The target is isopentenyl-diphosphate delta-isomerase from an Acidobacteriota bacterium, an enzyme of isoprenoid biosynthesis. The site is formed mainly by loops and strands, with a few helical residues, and mixes charged and nonpolar side chains.

Target sequence: MSDSLILVDGDDREIGYARKEACHTGPGILHRAFSVVVVSGPTMLITRRSALKRTWPLYWSNACCSHPRPGESCAAAAARRLEEELDIRCELEFLYKFRYEADYDGAVGENELDWVFRGEYSGPVRPNAEEIADYRFVERRQLEREMRADPGRYTPWFRAIVLEHRLGRGEP

The starting design is an 82-residue minibinder: MSDEEFLREVLKNSPDLREALRKLREEGKISEETLTAANAYLDRAEQGAISPQALKSFRVFLKRLKKAADKGEAFKPYEDLK

Folding the sequences together gives this model.
Amino acid sequence: MSDSLILVDGDDREIGYARKEACHTGPGILHRAFSVVVVSGPTMLITRRSALKRTWPLYWSNACCSHPRPGESCAAAAARRLEEELDIRCELEFLYKFRYEADYDGAVGENELDWVFRGEYSGPVRPNAEEIADYRFVERRQLEREMRADPGRYTPWFRAIVLEHRLGRGEP
Amino acid sequence: MSDEEFLREVLKNSPDLREALRKLREEGKISEETLTAANAYLDRAEQGAISPQALKSFRVFLKRLKKAADKGEAFKPYEDLK
């Protein structure tokens, strides 16, 4: 039962657990998640989701995103997954939380209270080919322009992080 | 086989791969999204525009498709959501 997720209410209070599949079926059940943004000076690491992903395959997104396990803090989960997916070890700064919902195809979607972390890292990146199809470091303003020009190439939560929460505007 | 040898084989067999993928789609064994992804990889390979990371990902992707096809099963993406 390693696939249980932490259910939360609108105030991010833990209220139970449910299987990952149930949390993502249809409109989904609100659960705790995280997104990691990695920056290198004025650039941001973006990753292309593997073609093997059930949702948003080959879409561009932040460095990594996933879920804490029951009993695991979001900070610990973020560090663990960043290492597993990209072989990156760096200090992570919690920035903010936001709630979002997104429908992928009517059968599965997202309903998450998403913790956003930022890390600074300029070393080598070794992406897990089962998770990540490609990656780039892109200047913040250029990313914003590319995203506005072709928003359908980017995951909905990444668009929110960059465009709505203004992470790409002057922030490292 | 090296990633370079893999790429050469893919390019050599690209028309046959595209036809096989089209047939899998017609049979409902892969989704329209999966077909589009496979064709996008092939397009980039044929244009000489496939990065080393994308090539490794494509290799893993094709391995999974072939495994399902060899079993006569519909391809199922990873259950690991977001």

All structures, and all judgments of whether binding rises, falls or holds, are computed rather than measured. Each trial edits the best design so far, called the template.

Trial 1 is Y41K+L81D. Binder Tyr41, in helix 2, packs on target Ala51 and Leu58, while Leu81, in the tail, packs on target His24 and Arg54 and hydrogen-bonds through its backbone to Lys20. The predicted effect is a large reduction in binding. The variant has no reliable pose. Both edits put charge where there was nonpolar packing, and either could be responsible.

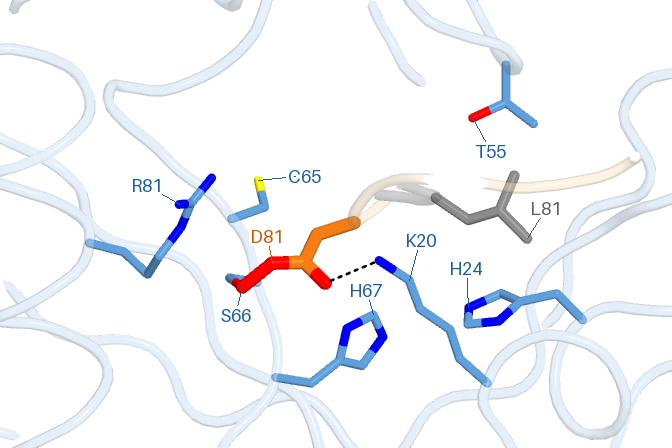
L81D near target Lys20, His24 and His67, with the old side chain gray, the new one orange and target residues blue. Here and below, any dashes link polar atoms that lie close in one sampled model; the text follows the consensus of the predictions, so the two can differ.

Trial 2 is Q53D. Binder Gln53, in helix 3, rests against target Pro127, Asp134 and Tyr135 and hydrogen-bonds to the Ile132 backbone. The edit is a large predicted loss for binding, with no dependable placement of the binder. Aspartate is shorter, cannot donate that hydrogen bond and is probably repelled by Asp134.

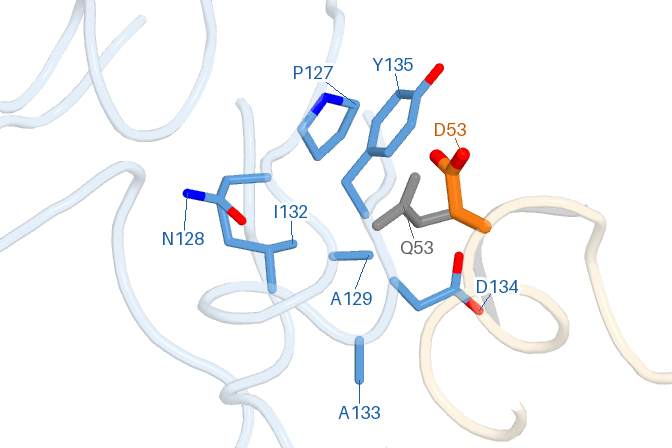
Q53D laid onto the earlier design's pose, near target Pro127, Ile132, Asp134 and Tyr135.

Trial 3 is A40I, at a helix 2 alanine that makes no lasting contact with the target. With A40I in place, the binder is predicted to outperform the template. Ile40 reaches target Leu58, plausibly covering more of that hydrophobic side chain. The edit is carried forward.

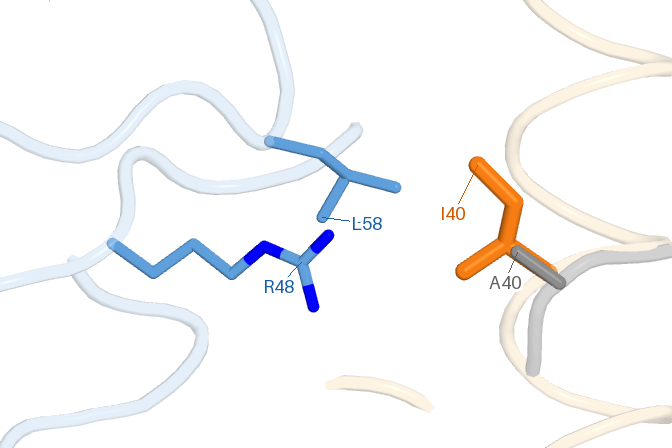
A40I with target Arg48 and Leu58.

Trial 4 is S57H. Binder Ser57, in helix 3, sits against target Ala133. The edit greatly weakens predicted binding. No convincing complex emerges, perhaps because an imidazole ring does not fit where the helix approaches the target so closely.

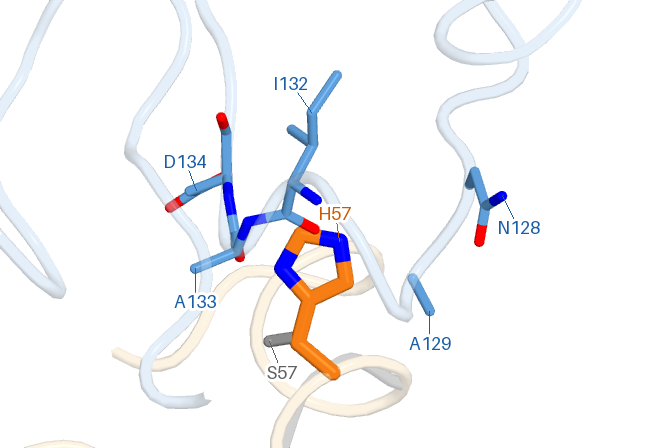
S57H laid onto the earlier design's pose, near target Ile132, Ala133 and Asp134.

Trial 5 is Y41W+K56L. Binder Tyr41 lies on target Ala51 and Leu58, and Lys56, in helix 3, only grazes target Ala129. Following these edits, the target is expected to be bound far worse than by the template. The pose is uncertain. Tryptophan may be too bulky here, but its effect cannot be separated from that of Leu56.

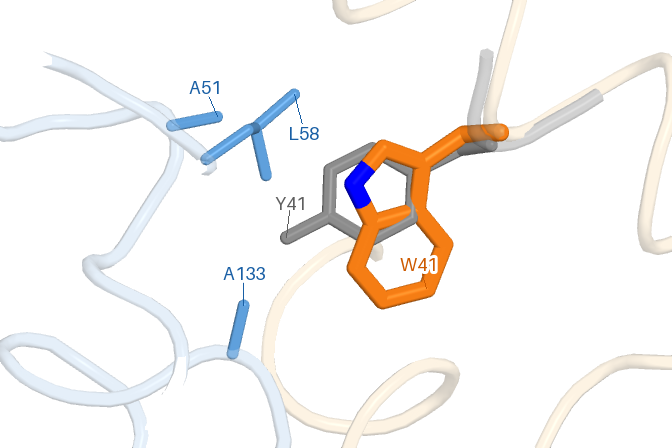
Y41W with target Ala51, Leu58 and Ala133.

Trial 6 is S57T+L81R. Binder Ser57 contacts target Ala133, and Leu81 contacts target His24 and Arg54. For this variant, the modelled association is strongly disfavored relative to the template, and no pose is trustworthy. Threonine's added methyl could crowd Ala133, or arginine could be repelled by target Lys20 and Arg54.

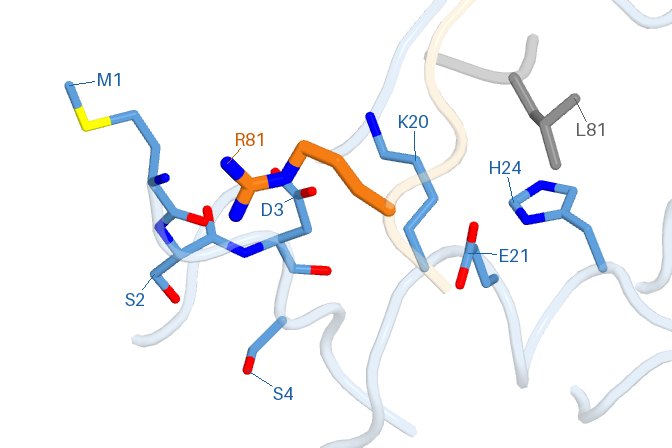
L81R laid onto the earlier design's pose, near target Lys20, Glu21 and His24.

Trial 7 is E79D+L81Y. In the binder's tail, Glu79 lies near the like-charged target Glu21, and Leu81 packs on target His24 and Arg54. The predicted effect is improved binding. Asp79 remains near Glu21, whereas Tyr81 spreads across target Lys20, His24, Arg54, Thr55 and Val108. Binder Lys82 gains hydrogen bonds to target Ser35 and, through its backbone, Glu110, while binder Tyr41 loses target Ala51. The broad aromatic contact is the likelier cause, though neither edit is tested alone. Both are carried forward.

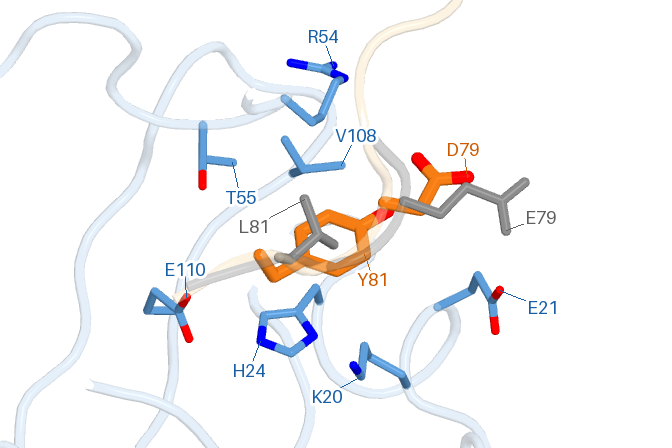
E79D+L81Y with target Lys20, Glu21, His24, Arg54, Thr55 and Val108.

Trial 8 is Y81K, replacing the ring that covers target Lys20, His24, Arg54, Thr55 and Val108. The edit is a predicted loss for binding. Lys81 makes only a backbone hydrogen bond to target His67, and binder Lys82 gives up its new hydrogen bonds. This suggests that the ring both packs on this partly basic patch and positions the terminal residue.

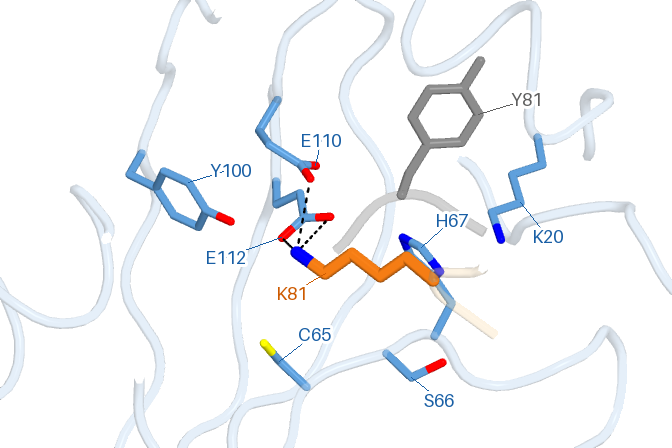
Y81K with target Lys20, His67, Glu110 and Glu112.

Trial 9 is A37Y. Binder Ala37, in helix 2, touches target Leu58. With A37Y in place, the binder is predicted to underperform the template. Tyr37 keeps Leu58 and adds target Pro57, so the contacts do not explain the decline. The ring may simply be too large.

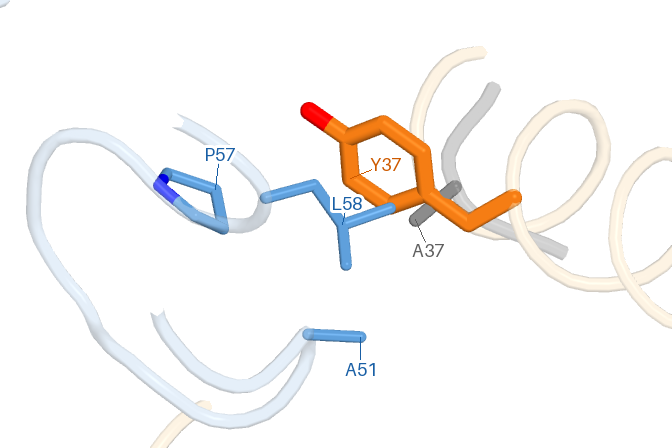
A37Y with target Ala51, Pro57 and Leu58.

Trial 10 is V60L. Binder Val60, in helix 3, leans on target Glu130. The edit weakens predicted binding. Leu60 touches target Ala129 as well as Glu130, and binder Tyr41 regains target Ala51. These additions do not account for a loss, although leucine's shape may fit less well than a beta-branched one.

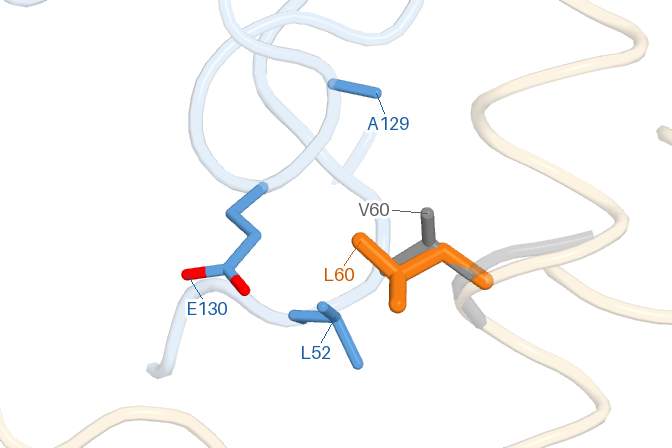
V60L with target Leu52, Ala129 and Glu130.

Trial 11 is Q53Y, at the glutamine that packs on target Pro127, Asp134 and Tyr135 and bonds to the Ile132 backbone. Following this edit, the target is expected to be bound worse than by the template. Tyr53 retains those contacts, adds packing on target Ala129, Ile132 and Ala133, and hydrogen-bonds to the Ala129 backbone. However, the backbone hydrogen bond between binder Ala54 and target Ala133 disappears, suggesting that the ring displaces the helix.

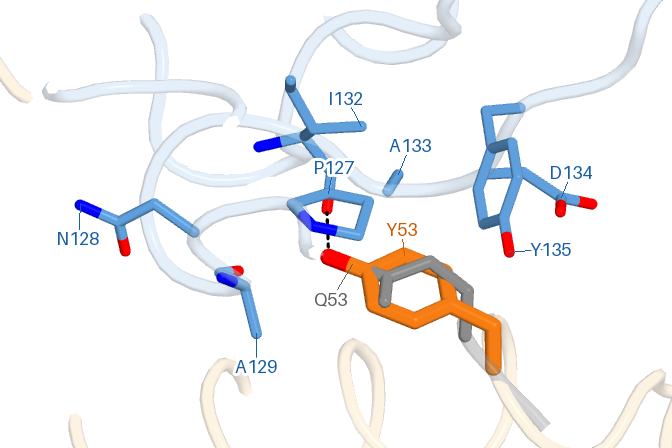
Q53Y with target Pro127, Ala129, Ile132, Ala133, Asp134 and Tyr135.

Trial 12 is A37N, again at the alanine touching target Leu58. For the binder carrying A37N, the modelled association is favored over the template. Asn37 still packs on Leu58, and binder Glu33 now packs on target Pro57. A modestly larger side chain may seat helix 2 better, though the contacts offer only this indirect clue. The edit is carried forward.

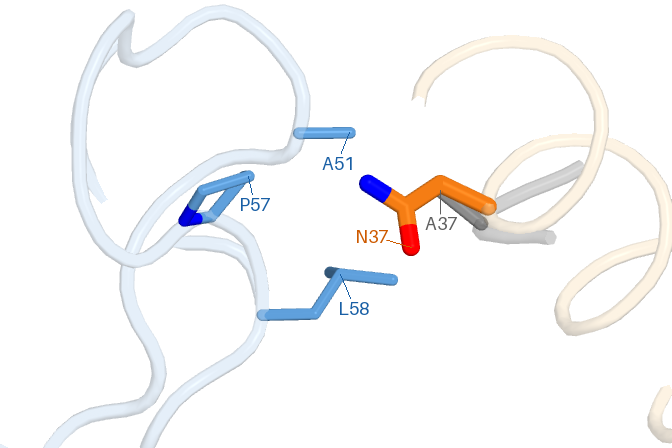
A37N with target Ala51, Pro57 and Leu58.

Trial 13 is S51T+V60I. Binder Ser51, in the loop before helix 3, hydrogen-bonds to target Asp134, and Val60 contacts target Glu130. The predicted effect on binding is essentially nil. Thr51 keeps the bond and also packs on Asp134, Ile60 adds target Ala129, and binder Asp80 gains a backbone hydrogen bond with target Arg54. Preserving the hydroxyl and the beta branch probably makes both edits tolerable, though opposing effects could cancel. The template is unchanged.

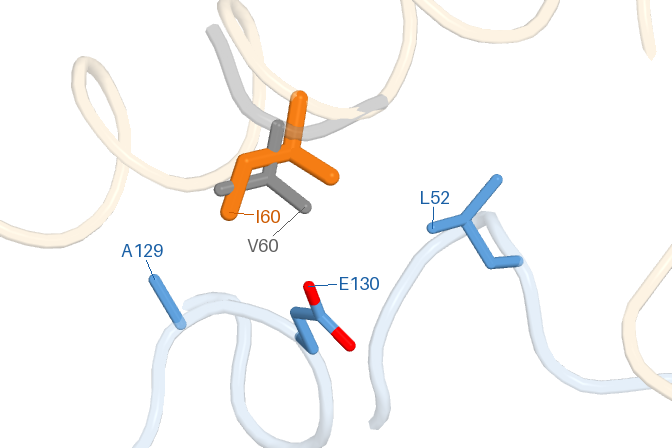
V60I with target Leu52, Ala129 and Glu130.

Trial 14 is Y41F, removing the hydroxyl from a binder tyrosine that now packs only on target Leu58. The edit is a predicted loss for binding. Phe41 has no persistent target contact, binder Glu33 leaves target Pro57, and binder Tyr78 loses a backbone hydrogen bond with target Arg54. The hydroxyl may help orient the ring, although it shows no hydrogen bond to the target.

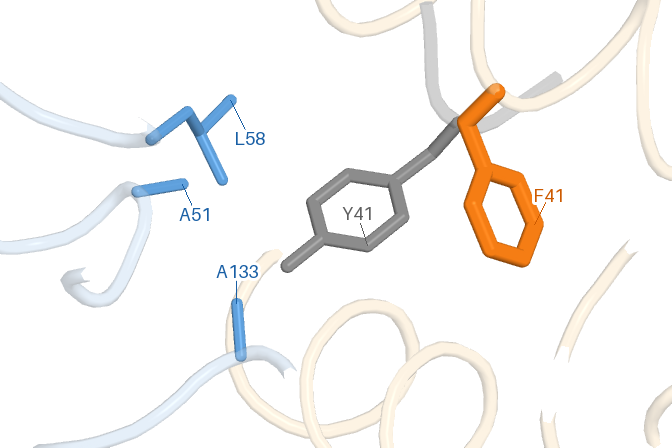
Y41F with target Ala51, Leu58 and Ala133.

Trial 15 is E33Q. Binder Glu33, in helix 2, packs on target Pro57 and Tyr104 and hydrogen-bonds to the latter. With E33Q in place, the binder is predicted to roughly match the template. Gln33 keeps only Pro57, implying that the charge and the Tyr104 contact contribute little. The edit is not retained.

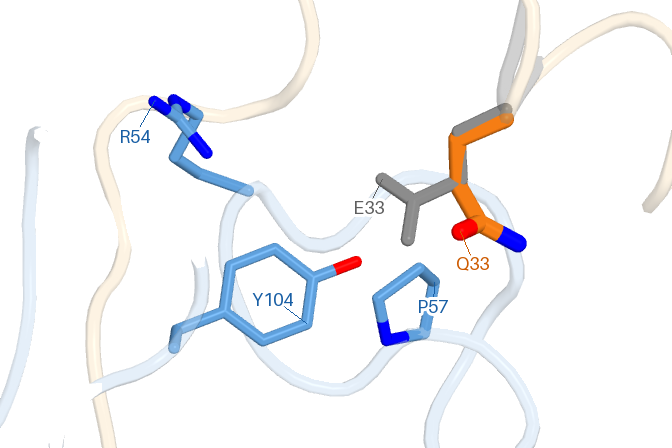
E33Q with target Arg54, Pro57 and Tyr104.

Trial 16 is K56P, at the binder lysine that brushes target Ala129. The edit weakens predicted binding. Pro56 is equally peripheral, but its neighbors shift. Binder Gln53 trades target Pro127 and Ile132 for hydrogen bonds to Asp134 and the Tyr135 backbone, and binder Ala54 packs on Asp134 while Ser51 loses its bond to it. Proline probably distorts the start of helix 3.

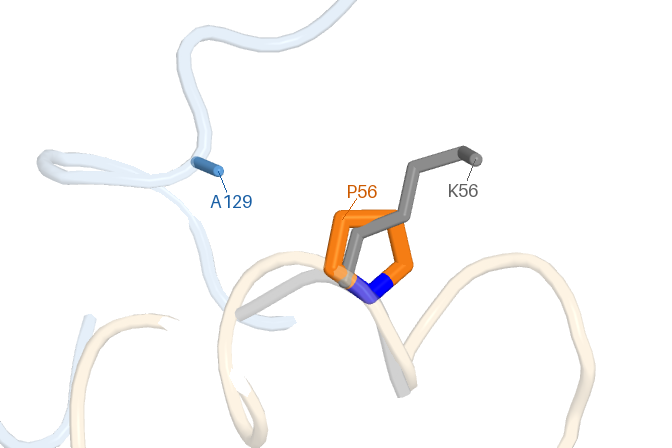
K56P with target Ala129.

Trial 17 is E33L+Q53N. Binder Glu33 contacts target Pro57 and Tyr104, and Gln53 spans target Pro127, Ile132, Asp134 and Tyr135. Following these edits, the target is expected to be bound far worse than by the template. Leu33 keeps only Pro57 and Asn53 only Asp134 and Tyr135, while binder Asp80 gains a salt bridge to target Arg81. Since E33Q loses Tyr104 without evident cost, asparagine's shorter reach is the likelier cause, but it is not isolated.

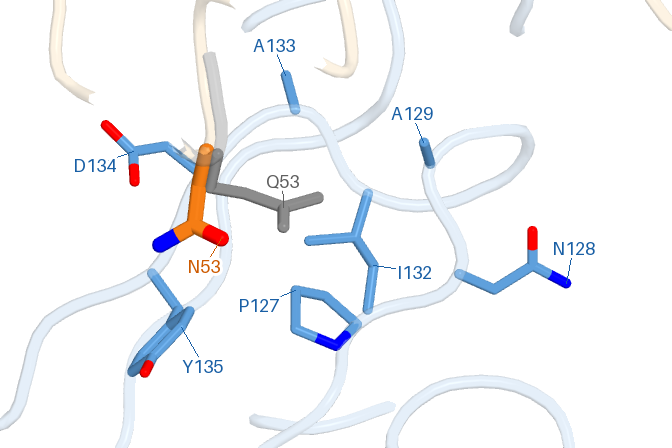
Q53N with target Pro127, Ile132, Asp134 and Tyr135.

The best design combines A37N+A40I+E79D+L81Y. Its modelled interface is confident, and it is predicted to bind far better than the starting design: MSDEEFLREVLKNSPDLREALRKLREEGKISEETLTNANIYLDRAEQGAISPQALKSFRVFLKRLKKAADKGEAFKPYDDYK

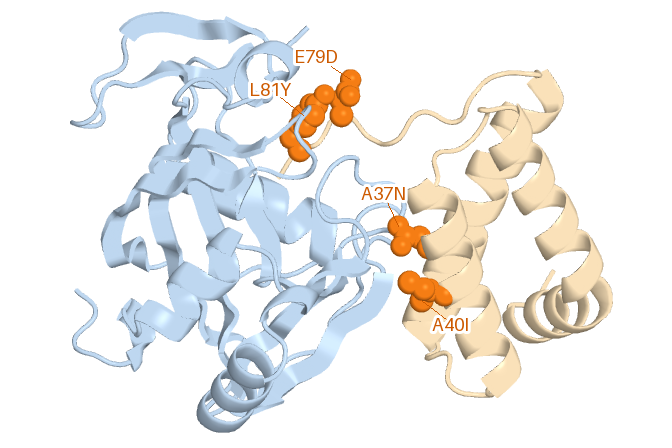
The final complex, with the target pale blue, the binder pale orange and side chains that differ from the start as orange spheres.

The predictions favor a binder that holds three regions of this target. Along target Pro127 to Tyr135, they favor a hydroxyl at binder position 51, glutamine at 53, an intact backbone bond from Ala54, a small serine at 57 and a beta-branched residue at 60. Around target Pro57 and Leu58, they favor the moderately sized Asn37, Tyr41 with its hydroxyl, and Ile40, although its contact with Leu58 is not evident in the final model. Position 33 accepts glutamate or glutamine. In the tail, they favor an aromatic residue at 81 against target His24 and Arg54, beside Lys82, which forms salt bridges with target Glu112 and Asp114. Lys82 is never varied, nor are binder Phe61, Arg64, Phe75 and Tyr78, which pack on target Leu52, so their roles rest on the modelled structure alone.

The predictions disfavor rings at binder positions 37, 53 and 57, a shorter or acidic side chain at 53, proline at 56, leucine at 60 and charge at 81. Additional contacts alone do not signal better predicted binding, particularly when they displace an existing backbone hydrogen bond.